# Designing a nanobody against a Rhodospirillaceae ribbon-helix-helix protein

Our target is a ribbon-helix-helix domain-containing protein from a Rhodospirillaceae bacterium.

Target sequence: MTTLVNRNVVVDGRRTSMRLEPEMWEALEEVCRREDITVSEFCSIVDGIRGDGGLTAATRVCLLLYFRDVAQEKPRRTPRSATKILPAPASEMV

Starting nanobody, numbered sequentially along the chain: EVQLVESGGGLVQAGGSLRLSCAASGFTVSEYENYWYRQAPGKEREWVAAINTNGRTNYADSVKGRFTISRDNSKNTVYLQMNSLKPEDTAVYYCNVEIYGYDEPSKDYWGQGTQVTVSS

Computed backbone of the complex, before any changes:
């Protein structure tokens, strides 16, 4: 059974919503724990790099790319810079 | 039933401090994201601060470094400590929670607001 959880998030001071699977919300929260950021900070980063794509779709891609990097055993020594936390979606390549 | 009741607003001189409280009932504050918003006369309501279920905090740029959101789980209460207040911080401040779960539409709850007035 596919179940989507709708949550409001804050992006650049504005409230919006996303509908994601519970597993995707858990992944998003895990990135936030690992990178010491809030959900609103995470979503603002994704919003800034998503190009013309929707926020929800870009979020899923960013989560995938993040954990793919984790799976390659490349631990991050994270600066708190927002632009260094997530891989940029390749909007021009598709 | 979910209720949020703000308190602690008032009149304060620029440079002063206030602490707002948001007493919650009908849910446990640590189980959901909690927010503070504000609305100045003639302006749209704007987000101020958030505290997530993990206890991490985030702030609007205009208040960062001056405001601190926190919670006291034993009192089921969320706080907003406001320091170095400026006249542009004058607004009605609201606390907010969205309650969600599997297979349920989220429900959005707001308090009635508390007035903060900062005189120059």
């Amino acid at each position: 059974m596919t179940t989507l959880v709708n949550r409001n998030v804050v992006v650049d001071g504005r409230r919006t919503s996303m509908r994601l699977e519970p597993e995707m919300w858990e992944a998003l929260e895990e990135v936030c724990r690992r990178e010491d950021i809030t959900v609103s900070e995470f979503c603002s980063i994704v919003d800034g790099i998503r190009g013309d794509g929707g926020l929800t779709a870009a979020t899923r891609v960013c989560l995938l790319l993040y954990f793919r990097d984790v799976a390659q055993e490349k631990p991050r020594r994270t600066p708190r810079s927002a632009t260094k936390i997530l891989p940029a979606p390749a909007s021009e390549m598709v | 039933e979910v209720q949020l009741v703000e308190s602690g607003g008032g009149l304060v001189q620029a440079g002063g401090s206030l602490r707002l409280s948001c007493a919650a009932s009908g849910f446990t504050v640590s189980e959901y994201e909690n927010y503070w918003y504000r609305q100045a006369p003639g302006k749209e309501r704007e987000w101020v601060a958030a505290i997530n279920t993990n206890g991490r905090t985030n702030y609007a740029d205009s208040v960062k470094g001056r405001f601190t959101i926190s919670r006291d789980n034993s009192k089921n209460t969320v706080y907003l400590q406001m320091n170095s207040l400026k006249p542009e911080d004058t607004a009605v401040y609201y606390c907010n929670v969205e309650i969600y779960g599997y297979d349920e539409p989220s429900k959005d709850y707001w308090g009635q607001g508390t007035q903060v007035t900062v005189s120059s």

Nothing here has been tested experimentally; every structure and outcome is a model's prediction.

## Round 1: N54V, R56W and Y102S

We begin with N54V and R56W in the binder's CDR2, and Y102S in CDR3; predicted binding deteriorates. Neither design settles into a credible pose, so there are no contacts to explain why. The starting design stays our template, the best design so far.

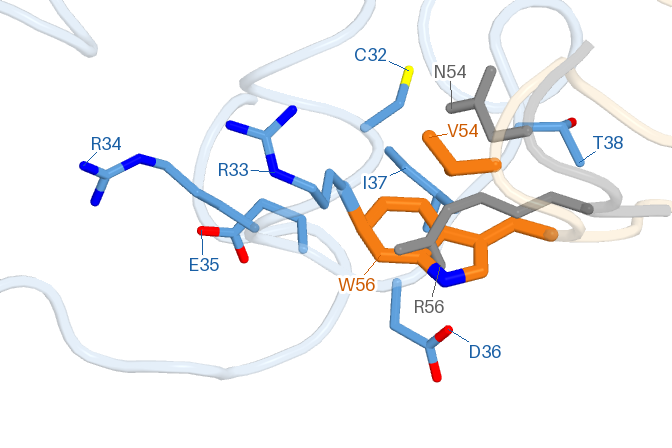
R56W and N54V beside target residues Cys32 to Thr38, with old side chains gray, new ones orange and the target blue. Dashes in these pictures mark polar contacts in a single prediction; the text counts only contacts that most of the models share.

## Round 2: R56A, E98D and P105D

Next come R56A, E98D and P105D, and the predicted verdict is a large gain. Now we have a pose. The binder's Ala56 rests against target Asp36 and Ile37. In CDR3, Asp98 hydrogen-bonds to target Asn8, both side chain and backbone, and Asp105 to the backbone of target Asn6. Short side chains may let the loops approach closely, though we cannot divide the credit here. All three enter the template.

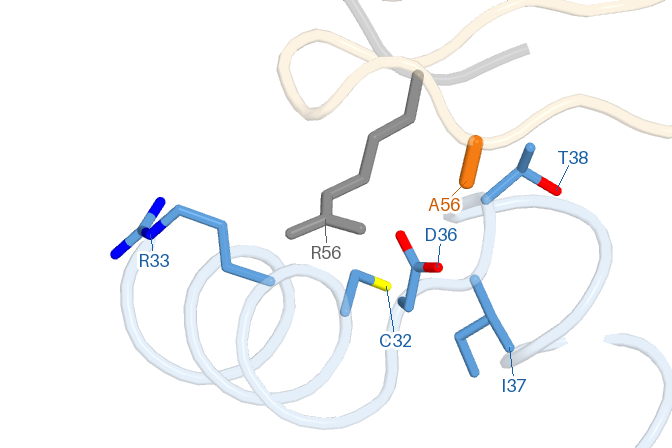
R56A with target Cys32, Arg33, Asp36, Ile37 and Thr38.

## Round 3: Y100W

Y100W, in CDR3, is likely about neutral for binding. The binder's Tyr100 lies against target Arg7 and hydrogen-bonds to it and to Glu29. Tryptophan keeps the packing but loses both bonds, while binder Asn54 gains one to the backbone of target Ile37. Perhaps a broad ring against arginine is enough. We keep tyrosine.

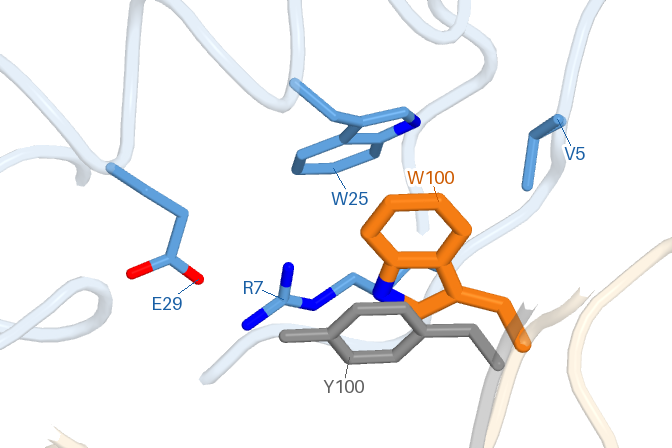
Y100W with target Val5, Arg7, Trp25 and Glu29.

## Round 4: A56S, Y102N and S106T

The mutant carrying A56S, Y102N and S106T is predicted to be strongly affinity-reducing. In the template, binder Ala56 touches target Asp36 and Ile37, Tyr102 meets the helix bearing target Pro22, Glu23 and Glu26, and Ser106 pairs its backbone with target Asn6. With all three altered, no reliable pose remains, and we cannot single out a cause. The template stands.

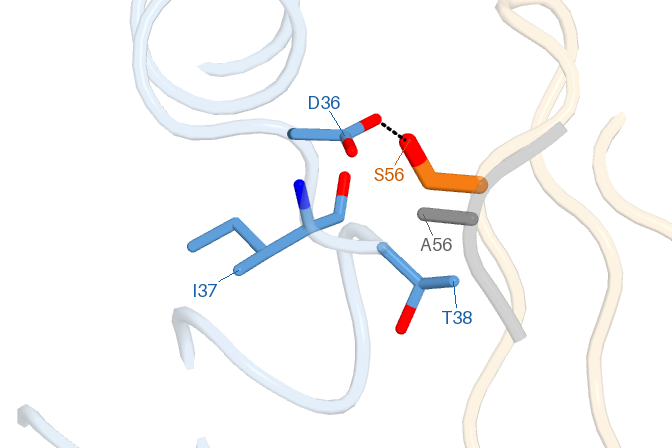
A56S with target Asp36, Ile37 and Thr38.

## Round 5: Y100I

Y100I may render the binder less potent, according to the prediction. Isoleucine still touches target Arg7, but the hydrogen bonds to Arg7 and Glu29 disappear. Remember that tryptophan loses those too, at no clear cost, so the missing aromatic face is the likelier explanation. Tyr100 stays.

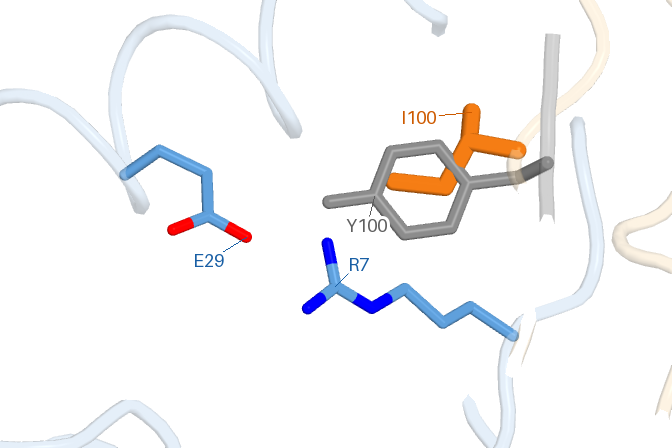
Y100I with target Arg7 and Glu29.

## Round 6: Y102R

With Y102R, in CDR3, predicted binding improves. The binder's tyrosine leans on target Pro22 and Glu26 and hydrogen-bonds to Glu23. Arginine keeps the proline contact and forms salt bridges with both glutamates. Its long, positively charged side chain seems well matched to this acidic helix face, and it joins the template.

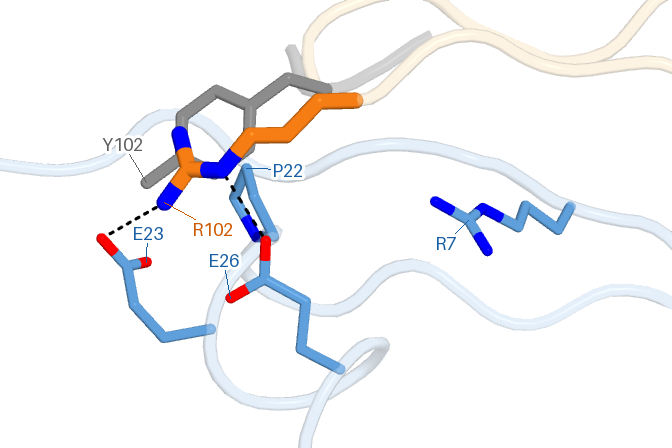
Y102R with target Arg7, Pro22, Glu23 and Glu26.

## Round 7: Y35R, A56V and S106G

For Y35R, A56V and S106G, the computed verdict is a large loss. Binder Tyr35, in CDR1, had covered target Val10, Ala56 had met Asp36 and Ile37, and Ser106 had paired with Asn6. The variant has no dependable pose. Charge beside a valine, extra bulk or a floppier backbone could each be responsible. We keep none of them.

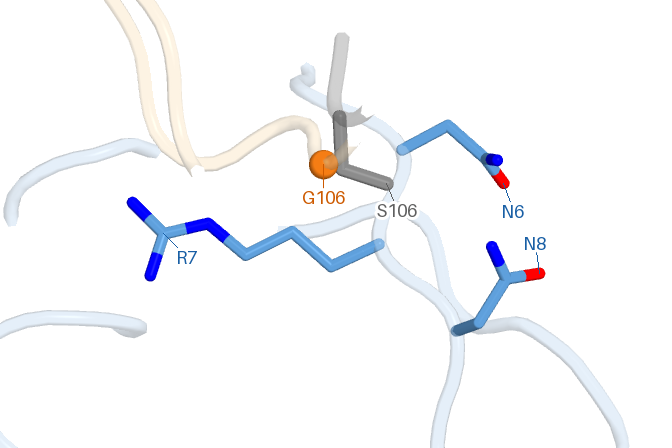
S106G laid onto the earlier design's pose, with target Asn6, Arg7 and Asn8.

## Round 8: E33Y and N58F

E33Y, in CDR1, and N58F, in CDR2, are together likely to be very detrimental to binding. The binder's Glu33 hydrogen-bonds to the backbone of target Val39 and Ser40, while Asn58 touches Thr38 and bonds to Ser40. With two aromatic rings there, the model finds no convincing pose. This polar patch may not accommodate such bulk, so the template is unchanged.

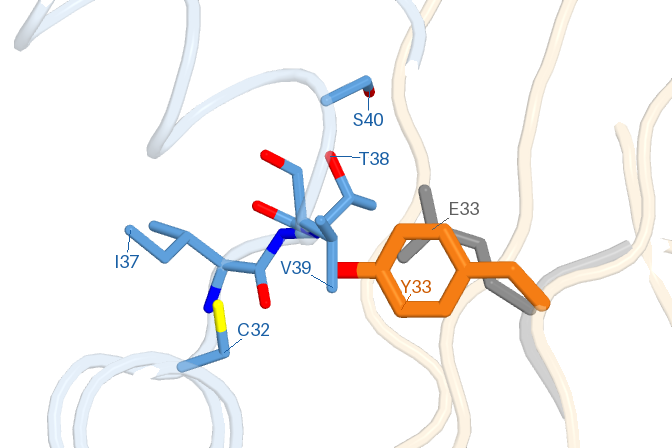
E33Y laid onto the earlier design's pose, with target Cys32 and Ile37 to Ser40.

## Round 9: D98Y

D98Y on its own is classed as strongly affinity-reducing in the prediction. The binder's Asp98 holds target Asn8 by side chain and backbone, and with tyrosine the whole pose becomes uncertain. A large ring probably cannot reproduce that close polar fit. Asp98 stays.

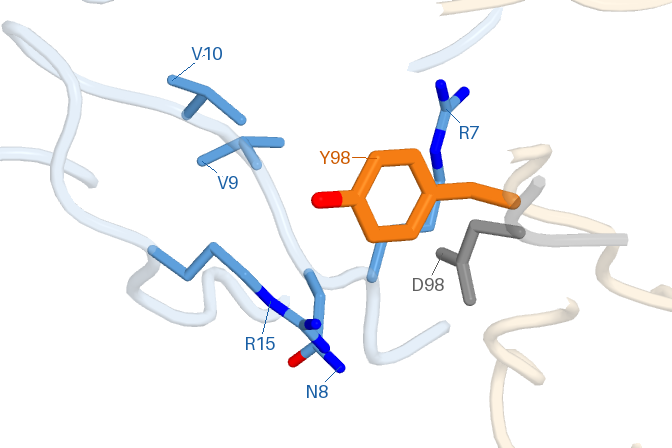
D98Y with target Arg7 to Val10 and Arg15.

## Round 10: N52L, E104Q and D105Y

N52L, E104Q and D105Y are expected to render the binder much less potent. Binder Asn52 and Asp105 had bonded to the target backbone at Ile37 and Asn6 respectively, whereas Glu104 only grazed Val5. No trustworthy pose survives. Losing those bonds is a plausible cause, but the changes are not separated. We discard all three.

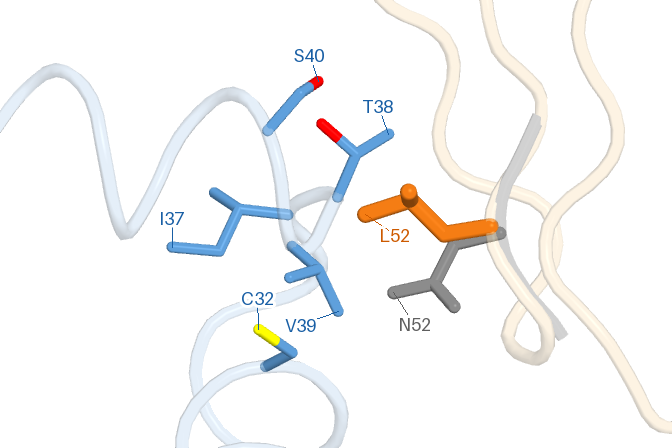
N52L laid onto the earlier design's pose, with target Cys32 and Ile37 to Ser40.

## Round 11: N54M and R102K

With N54M and R102K, predicted binding deteriorates sharply. Binder Met54 leans on target Arg33 but gives up asparagine's bond to the Cys32 backbone. Lys102 merely brushes target Pro22, and both salt bridges vanish. Binder Glu33 also loses its bond to the backbone of target Ser40. Positive charge alone may not suffice at 102, although methionine could share the blame. The template holds.

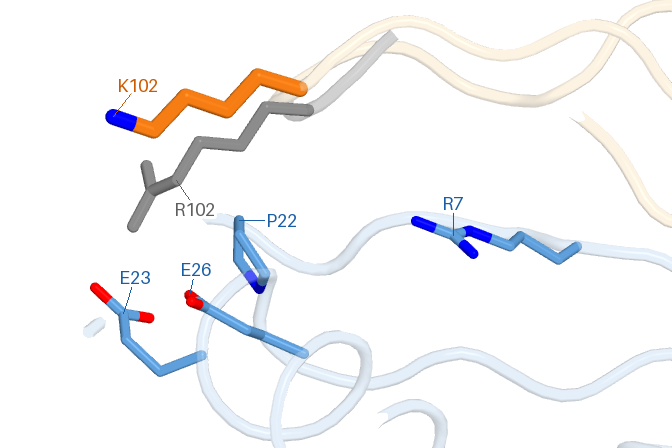
R102K with target Arg7, Pro22, Glu23 and Glu26.

## Round 12: T53S and N58S

For T53S and N58S, both in CDR2, the predicted verdict is a gain. Binder position 53 makes no lasting target contact either way. Ser58 trades asparagine's bond to target Ser40 for one to Thr38, and touches Glu41. Elsewhere, binder Tyr100 regains a bond to target Arg7, while Asn52 loses its bond to Ile37. The smaller residue at 58 may fit better, but an indirect effect from 53 is possible. Both go into the template.

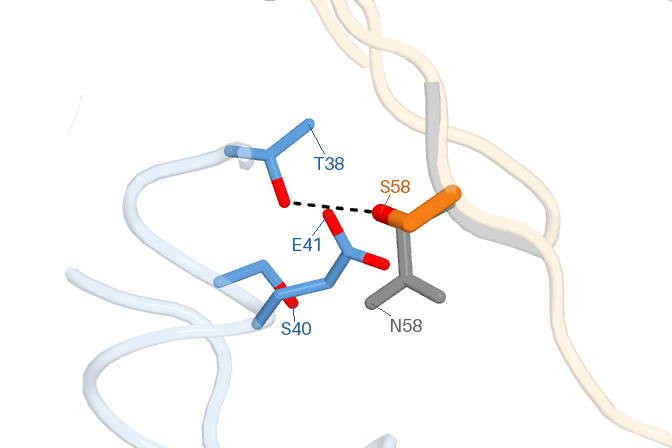
N58S with target Thr38, Ser40 and Glu41.

## Round 13: Y35G, S58K and N96Y

Y35G, S58K and N96Y are likely, as a group, very detrimental to binding. They remove the binder's ring over target Val10, the serine bonded to Thr38 and the asparagine bonded to Arg15. The model can no longer place the binder with confidence, which leaves the cause open. None is retained.

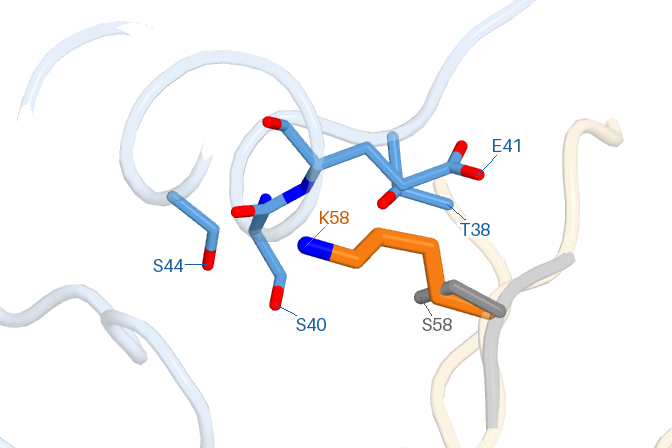
S58K laid onto the earlier design's pose, with target Thr38, Ser40, Glu41 and Ser44.

## Round 14: D98E

D98E, which restores the starting residue, is predicted to be affinity-reducing. Glutamate still bonds to target Asn8 and even adds a salt bridge with Arg15, but it loses the Asn8 backbone bond. Binder Asn54 and Tyr100 also lose bonds, to target Ile37 and Arg7, though Asn52 recovers one. Taken with D98Y, this suggests that a short reach matters here. We keep aspartate.

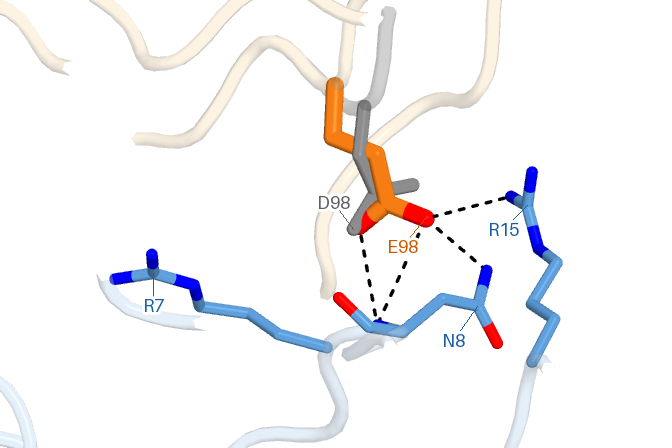
D98E with target Arg7, Asn8 and Arg15.

## Round 15: N96Y and D108T

N96Y and D108T, both in CDR3, may leave the binder about equally potent, by prediction. Binder Tyr96 keeps the hydrogen bond to target Arg15 and adds packing, as does framework Tyr37. Thr108 replaces a salt bridge to Arg15 with hydrogen bonds to it and to target Asn8, while binder Ser106 loses a bond to target Asn6. These trades appear to cancel, and the template stays. Notice that Tyr96 is tolerated here, which points toward its two partners in round 13.

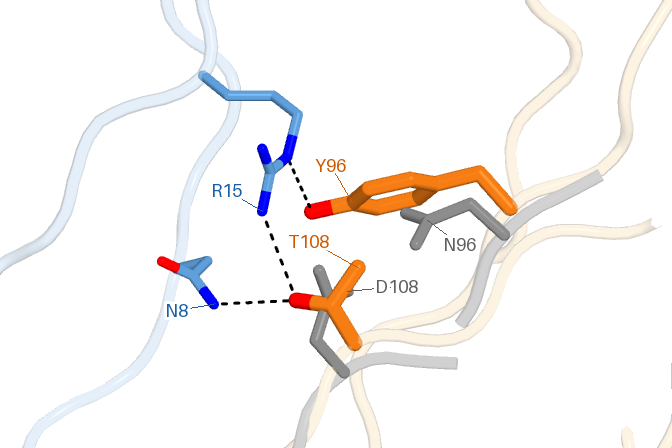
D108T and N96Y with target Asn8 and Arg15.

## Round 16: N54S and A56S

With N54S and A56S, in CDR2, predicted binding deteriorates greatly. Binder Asn54 had bonded to the backbone of target Cys32 and Ile37 and touched Arg33; serine makes no persistent contact, perhaps because it is too short. Ser56 gains a bond to target Asp36, yet the pair still falls well behind, and we keep neither.

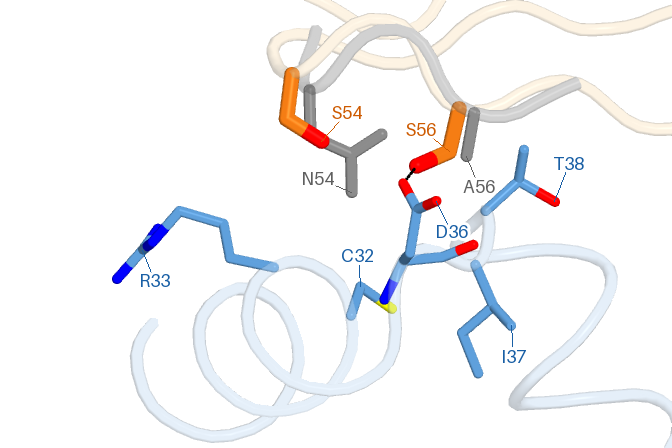
A56S and N54S with target Cys32, Arg33, Asp36, Ile37 and Thr38.

## What this target wants

Our best design overall comes from round 12 and carries T53S, R56A, N58S, E98D, Y102R and P105D. It is predicted to bind far better than the start, with moderate confidence in the interface.

Final sequence: EVQLVESGGGLVQAGGSLRLSCAASGFTVSEYENYWYRQAPGKEREWVAAINSNGATSYADSVKGRFTISRDNSKNTVYLQMNSLKPEDTAVYYCNVDIYGRDEDSKDYWGQGTQVTVSS

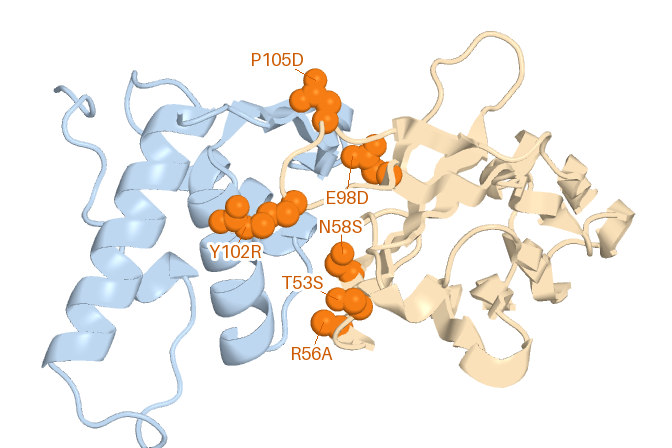
The final complex, with the target pale blue, the binder pale orange and side chains that differ from the start as orange spheres.

The clearest preferences, from single changes, lie in the binder's CDR3. The predictions favor a short aspartate at 98 against target Asn8, an aromatic ring at 100 against Arg7, and arginine at 102 for Glu23 and Glu26.

Grouped changes give softer guidance. Keep binder Asp105 and Ser106 along the target strand at Asn6, and Tyr35 with framework Trp47 over Val10. Around target Cys32 to Glu41, the models favor backbone hydrogen bonds from binder Glu33 and Asn54, with Asn52 alongside and small residues at 56 and 58, here alanine and serine. Target Arg15 seems more accommodating, accepting different polar partners at binder positions 96 and 108.

The predictions argue against lengthening 98, putting isoleucine at 100, or crowding 33 and 58 with rings. Above all, be wary of giving up a hydrogen bond to the target's backbone, even when a new salt bridge comes in exchange.